# Side-chain changes in a nanobody designed against a PilZ domain-containing protein

Target, a PilZ domain-containing protein from Acidobacteriota: MSERKIRAYVDIPTHLGPDVTMNQTITNISLSGCLVITGTQLNVGSTLSLSIPVSGGKLLRLKGRVVREHRQDGYGIGFEEMPDKDRRELALLIAETDERELT

Starting nanobody (VHH): QVQLVESGGGLVQPGGSLRLSCVASGFTFVFYVTNWFRQAPGKEREFVAGVYTRYDIDYYADSVKGRFTVSRDDAKNTVYLQMNSLKPEDTGVYYCKRSSDDGSIELWGQGTQVTVSS

Predicted structure:
């Protein structure tokens, strides 16, 4: 079974201090969303930011919203609007995860 | 029957051009991604170029920018890869992959051979 797994920094806003940043596994990444695997409880409807390492030592920064709980430790994230530049970077990232698969 | 089929490959001299086709049959998506990959013998498969139809964006590997162009004909359910100024390092089997934009359905073609040689 082949899965697309990526490590990303997930920033969760807090009421009382700086955002909490977690290094989490994300899977099933697509142009519209992904799954975040975490033991931290997230609230459906809340927003978060993802920072995903890409080629050249850069981070691709995406905003998302928790749209559903998925199984016990996963959350479905819908990506919010982004500039076309960032859409191209996300498309490249997804395409690069497929480079080593053979049919 | 649901499938993708590439065609248009062949033998061409350096500096030449080819146009590959990726035809989907047995299904259509309103919005989709089609990515082209290539693989030379003894090398890993590499991304070449793609298109995401929801926002009408195309994107390219650095090695092909300015030489390759992706286009489409939605009436024929076909995505094209126009390859110009071909180099020997462009040699390989070219594959197309099509997916829904949420990634829930993905299909690969079987490949078409492109050989750039004197």
């Amino acid at each position: 079974m082949s899965e697309r797994k990526i490590r990303a920094y997930v920033d969760i806003p807090t009421h009382l201090g700086p955002d909490v940043t977690m290094n989490q596994t994300i899977t099933n990444i697509s142009l519209s969303g992904c799954l975040v695997i975490t033991g931290t409880q997230l609230n459906v409807g809340s927003t978060l930011s993802l920072s995903i390492p890409v080629s050249g030592g850069k981070l691709l920064r995406l905003k998302g919203r928790v749209v559903r709980e998925h199984r016990q430790d996963g959350y479905g994230i819908g990506f919010e609007e982004m500039p076309d530049k960032d859409r191209r970077e996300l498309a490249l990232l997804i395409a690069e995860t497929d480079e080593r698969e053979l049919t | 029957q649901v499938q993708l089929v590439e065609s248009g490959g062949g033998l061409v001299q350096p500096g030449g051009s080819l146009r590959l086709s990726c035809v989907a049959s047995g299904f259509t998506f309103v919005f989709y991604v089609t990515n082209w990959f290539r693989q030379a013998p003894g090398k890993e498969r590499e991304f070449v170029a793609g298109v995401y139809t929801r926002y009408d964006i195309d994107y390219y590997a650095d090695s092909v920018k300015g030489r390759f162009t992706v286009s489409r004909d939605d009436a024929k359910n076909t995505v094209y890869l126009q390859m110009n100024s071909l180099k020997p390092e462009d040699t390989g089997v070219y594959y197309c992959k099509r997916s829904s934009d949420d990634g829930s359905i993905e299909l690969w073609g079987q490949g078409t051979q492109v050989t750039v040689s004197s």

The site comprised a helical stretch of the target from Asp84 to Asp98, the loop following it, Arg4, and the segment from Ile29 to Ser32. Residues are numbered sequentially along each chain, not by an antibody scheme. Nothing was made or tested, and all structures and binding effects are computed. Each round altered the best design so far, termed the reference.

## CDR1 and CDR2 at Leu31 and the helix

Round 1 introduced Val33Ile in CDR1, where valine lay against target Leu31. The predicted effect on binding was a loss. Isoleucine reached the same leucine and nothing new, so its extra carbon may have crowded the spot.

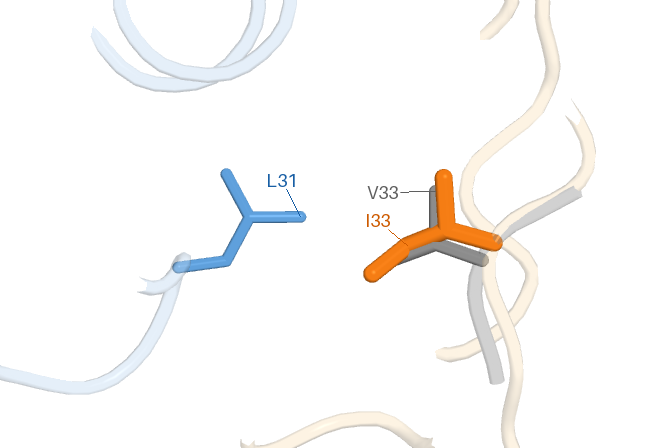
Val33Ile beside target Leu31, with the old side chain gray, the new one orange and the target blue. Only one of the repeated predictions is pictured each time, with dashes for its possible hydrogen bonds; the text counts only contacts that most of the models share.

Round 2 made Tyr59Phe in CDR2, where the ring rested on target Ala91 and Leu92. After this change, computed affinity was far lower, and the complex could not be modelled reliably. Only a hydroxyl had been removed, and no hydrogen bond had been assigned to it, so the contacts did not explain the loss.

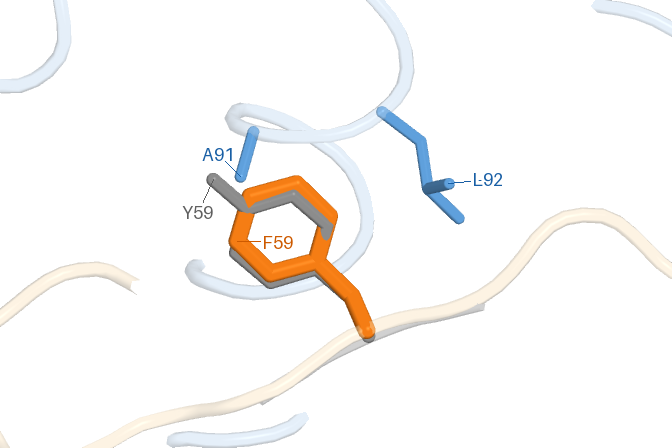
Tyr59Phe with target Ala91 and Leu92.

Round 3 replaced the same ring with a charged side chain, Tyr59Arg. The variant was predicted to be far worse than the reference and had no dependable placement. Arginine plausibly made a poor cover for nonpolar Ala91 and Leu92.

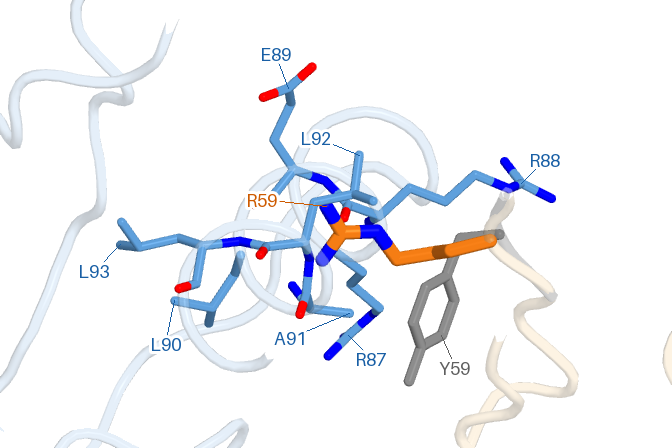
Tyr59Arg laid onto the earlier design's pose, with target residues Arg87 through Leu93.

## The base of CDR3 at Asp98

Round 4 tested Lys97Arg, at a lysine that formed a salt bridge with target Asp98 close to the like-charged target Arg4. Binding was likely much looser, and the binding geometry was uncertain. The charge was unchanged, suggesting that the broader guanidinium group fitted poorly here.

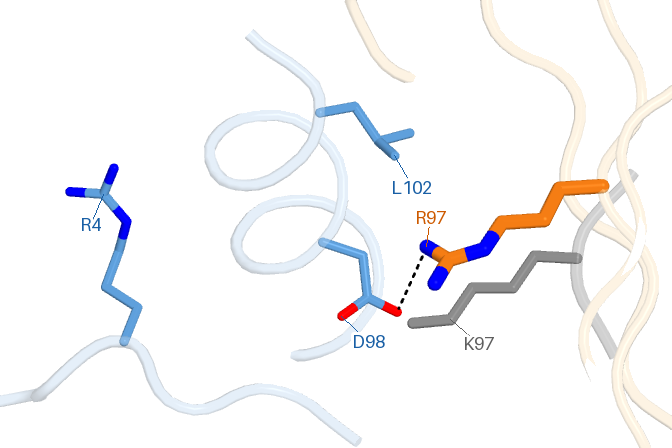
Lys97Arg with target Arg4, Asp98 and Leu102.

## CDR2 at Arg88

Round 5 made Asp58Gln, at a residue whose backbone hydrogen-bonded to target Arg88. The mutant was expected to bind about as well as the reference and was not retained. The bond persisted, consistent with a contact that did not depend on the side chain.

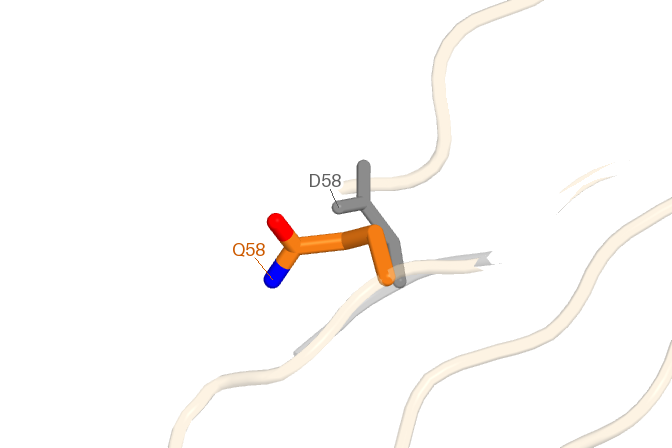
Asp58Gln, with no target residue close enough to be drawn.

## CDR3 between Ile29 and Asp98

Round 6 introduced Gly103Arg, where glycine only grazed target Ser30. Predicted affinity was higher, and the variant became the reference. Arginine lay against target Arg4 and Ile94, hydrogen-bonded to Thr97 and the Ile29 backbone, and formed a salt bridge with Asp98. These links apparently outweighed its proximity to positive Arg4 and a new approach of binder Glu106 to negative Asp98.

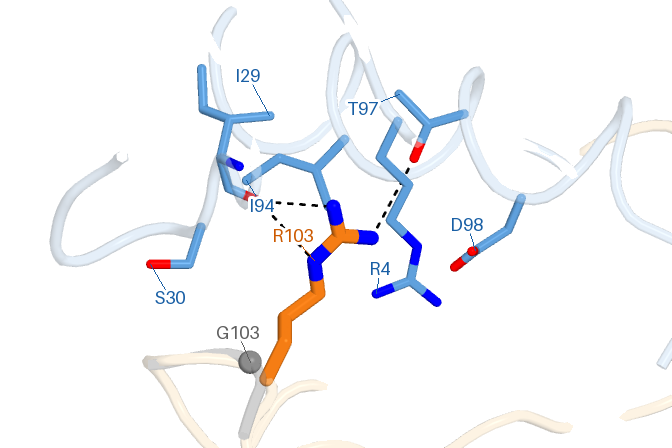
Gly103Arg with target Arg4, Ile29, Ser30, Ile94, Thr97 and Asp98.

Round 7 exchanged that well-connected arginine for another cation, Arg103Lys. The computed result was a large loss of binding. Only the Asp98 salt bridge survived, suggesting that arginine's reach and branched hydrogen-bonding group mattered beyond its charge.

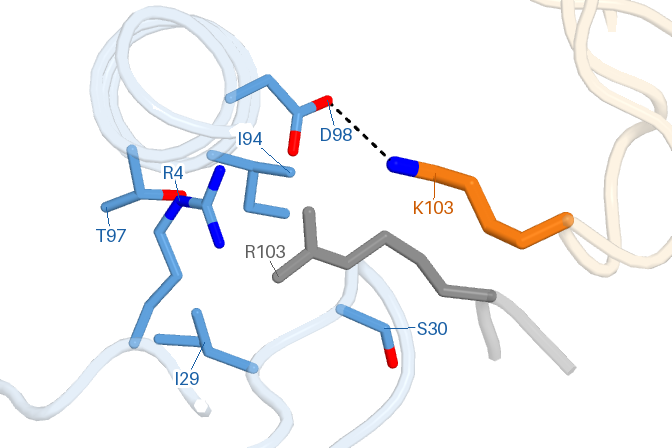
Arg103Lys with target Arg4, Ile29, Ser30, Ile94, Thr97 and Asp98.

## CDR2 along the helix

Round 8 made Ile57Leu, where isoleucine touched target Asp84, Arg87 and Arg88. Afterwards, modelled affinity was about the same, and isoleucine stayed. Leucine kept both arginine contacts but not Asp84, which suggested that the latter contributed little.

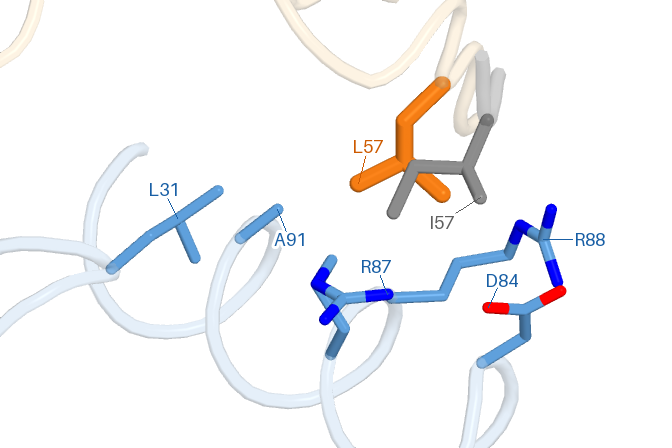
Ile57Leu with target Leu31, Asp84, Arg87, Arg88 and Ala91.

## CDR3 at Ser30 and Leu31

Round 9 tested Asp101Tyr, at a residue whose backbone hydrogen-bonded to target Ser30 and to the Leu31 backbone. Predicted binding was worse than that of the reference. Both bonds remained, so the cause may have lain in the missing negative charge or the bulky ring, which found no partner.

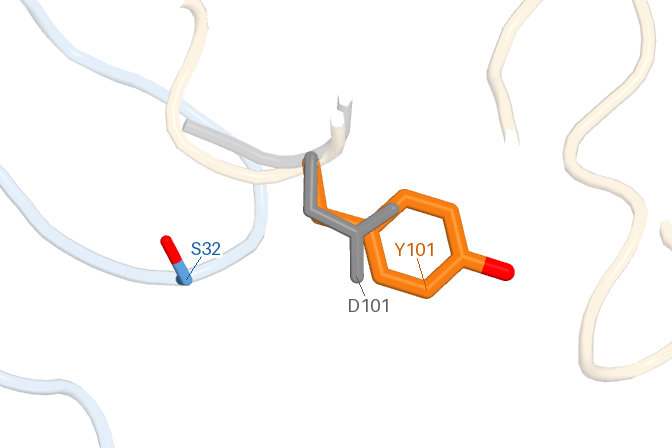
Asp101Tyr near target Ser32.

## The helix face at Ala91 and Leu92

Round 10 introduced Tyr59Met, at the ring covering target Ala91 and Leu92. The variant was expected to bind much more loosely, and no trustworthy complex emerged. Together with the phenylalanine result, this implied that hydrophobicity alone could not substitute for tyrosine.

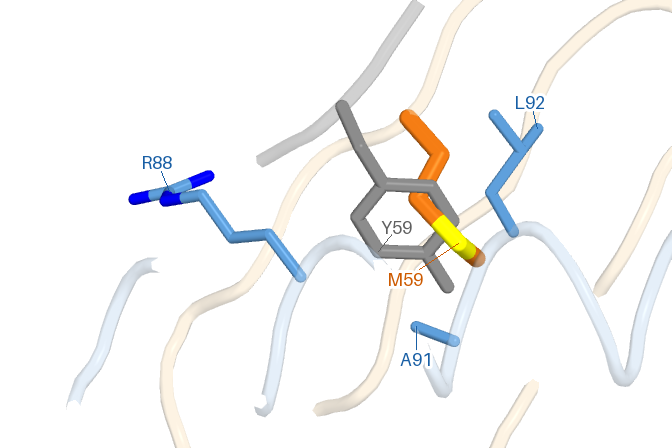
Tyr59Met with target Arg88, Ala91 and Leu92.

## CDR3 and CDR2 on either side of Leu31

Round 11 made Arg103Thr, shortening the residue that linked target Ile29 to Thr97 and Asp98. The mutant was predicted to bind far less avidly and could not be positioned with confidence. Threonine was presumably too short to span the gap, and it had no charge to offer Asp98.

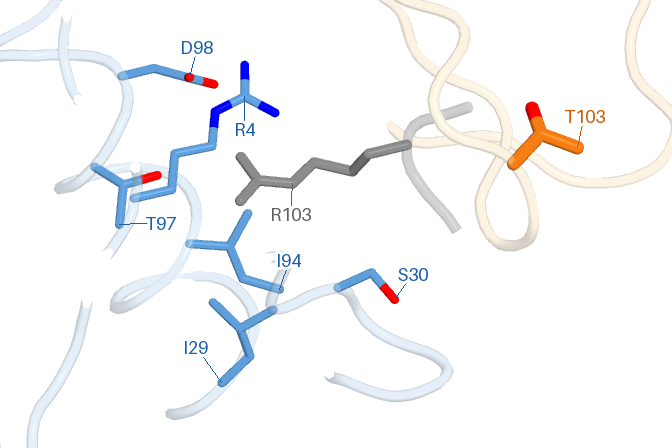
Arg103Thr laid onto the earlier design's pose, with target Arg4, Ile29, Ser30, Ile94, Thr97 and Asp98.

Round 12 tested Tyr55Trp in CDR2, where tyrosine lay along target Arg87 and hydrogen-bonded to it. Computed affinity was similar to that of the reference, which was kept. Tryptophan still touched Arg87 and added target Leu31, but the hydrogen bond disappeared, as did that between binder Arg103 and target Thr97. The gain and losses may have cancelled.

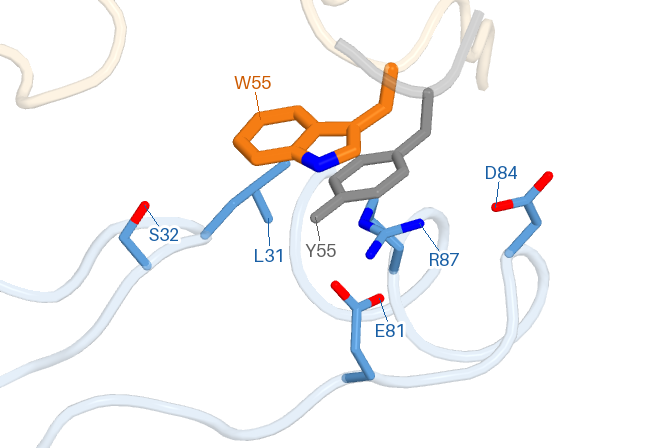
Tyr55Trp with target Leu31, Ser32, Glu81, Asp84 and Arg87.

Round 13 made Asp101Glu, at the backbone link to target Ser30 and Leu31. The prediction was a gain in binding, and the change was carried forward. The Leu31 bond remained while the Ser30 bond was lost, so the contacts did not account for the gain. Unlike tyrosine, glutamate preserved the negative charge, which it may have positioned better than aspartate did.

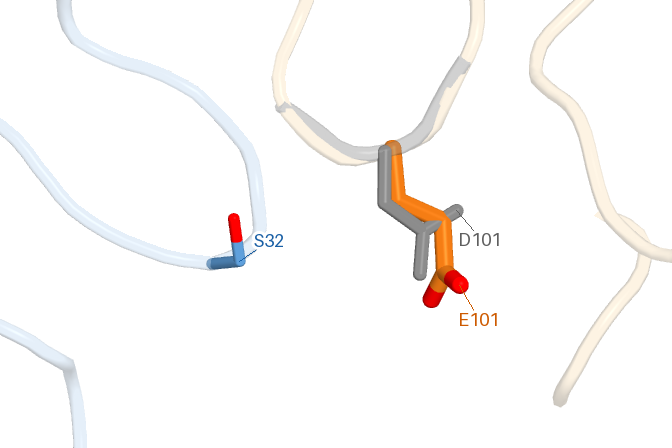
Asp101Glu near target Ser32.

Round 14 restored the starting residue through Arg103Gly, removing a side chain that touched target Arg4, Ile29, Ser30, Ile94, Thr97 and Asp98. After this change, predicted affinity was far lower. Glycine merely brushed Ser30, and binder Trp108 lost contact with Asp98, supporting a role for arginine as an anchor.

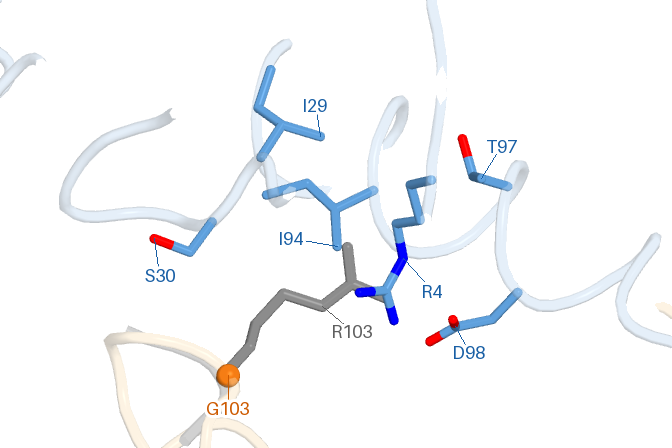
Arg103Gly with target Arg4, Ile29, Ser30, Ile94, Thr97 and Asp98.

Round 15 introduced Tyr52Leu in CDR2, where tyrosine contacted only target Leu31. Modelled binding was better, and the variant became the reference. Leucine touched Leu31, Arg87 and Ala91, and binder Glu101 now also rested against Leu31. The smaller, branched side chain probably nested more closely between the target's loop and helix.

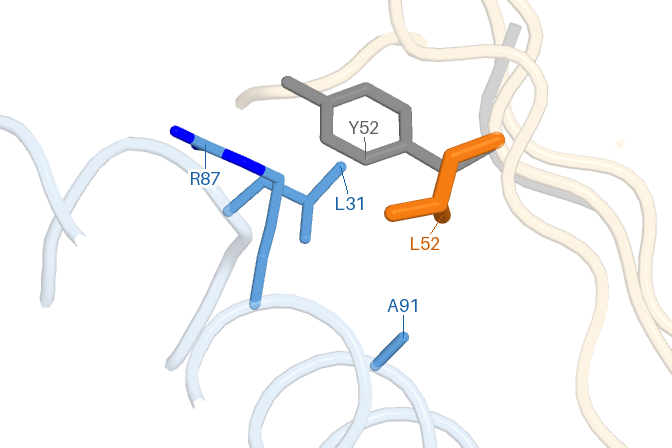
Tyr52Leu with target Leu31, Arg87 and Ala91.

## The Asp98 salt bridge

Round 16 tested Lys97Leu, at the lysine paired with target Asp98 near Arg4. Binding was predicted to be looser than that of the reference. Leucine still touched Asp98, but the salt bridge was gone, as was the contact of binder Trp108 with Asp98. Any relief of repulsion from Arg4 seemed insufficient to compensate.

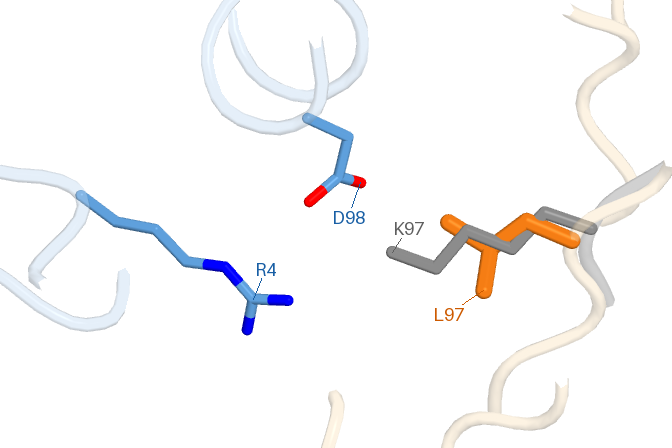
Lys97Leu with target Arg4 and Asp98.

## The whole interface

The best design combined Gly103Arg, Asp101Glu and Tyr52Leu. It was predicted to bind far better than the starting nanobody, and its interface was modelled with confidence.

Final nanobody: QVQLVESGGGLVQPGGSLRLSCVASGFTFVFYVTNWFRQAPGKEREFVAGVLTRYDIDYYADSVKGRFTVSRDDAKNTVYLQMNSLKPEDTGVYYCKRSSEDRSIELWGQGTQVTVSS

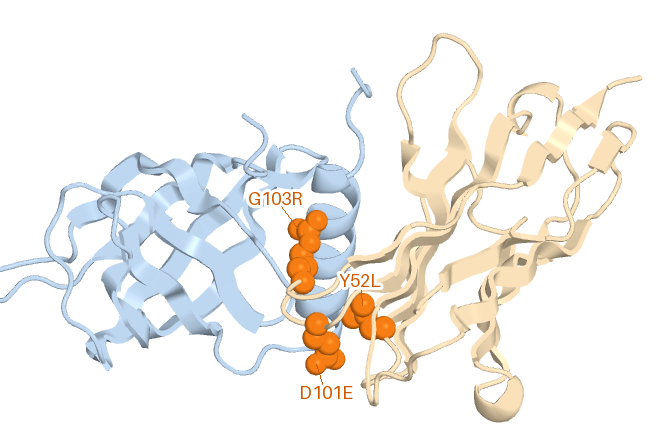
The final complex, with the target pale blue, the binder pale orange and the side chains that differ from the start as orange spheres.

The predictions favored two specific cations around target Asp98: lysine at binder position 97, and arginine at 103, where it also reached Ile29, Ile94 and Thr97. Swapping either for the other cation was costly, as were the uncharged replacements tried. On the helix face at Ala91 and Leu92, they favored tyrosine at binder position 59 over phenylalanine, methionine or arginine.

Around target Leu31, the predictions favored compact nonpolar side chains, with valine over isoleucine at binder position 33 and leucine over tyrosine at 52. At 101, glutamate was preferred to aspartate, and tyrosine was best avoided. Binder positions 55, 57 and 58 each tolerated the one substitution tried. Framework Phe37, Arg45 and Phe47 contacted the end of the helix and the following loop but were never varied, so their preferences remain unknown.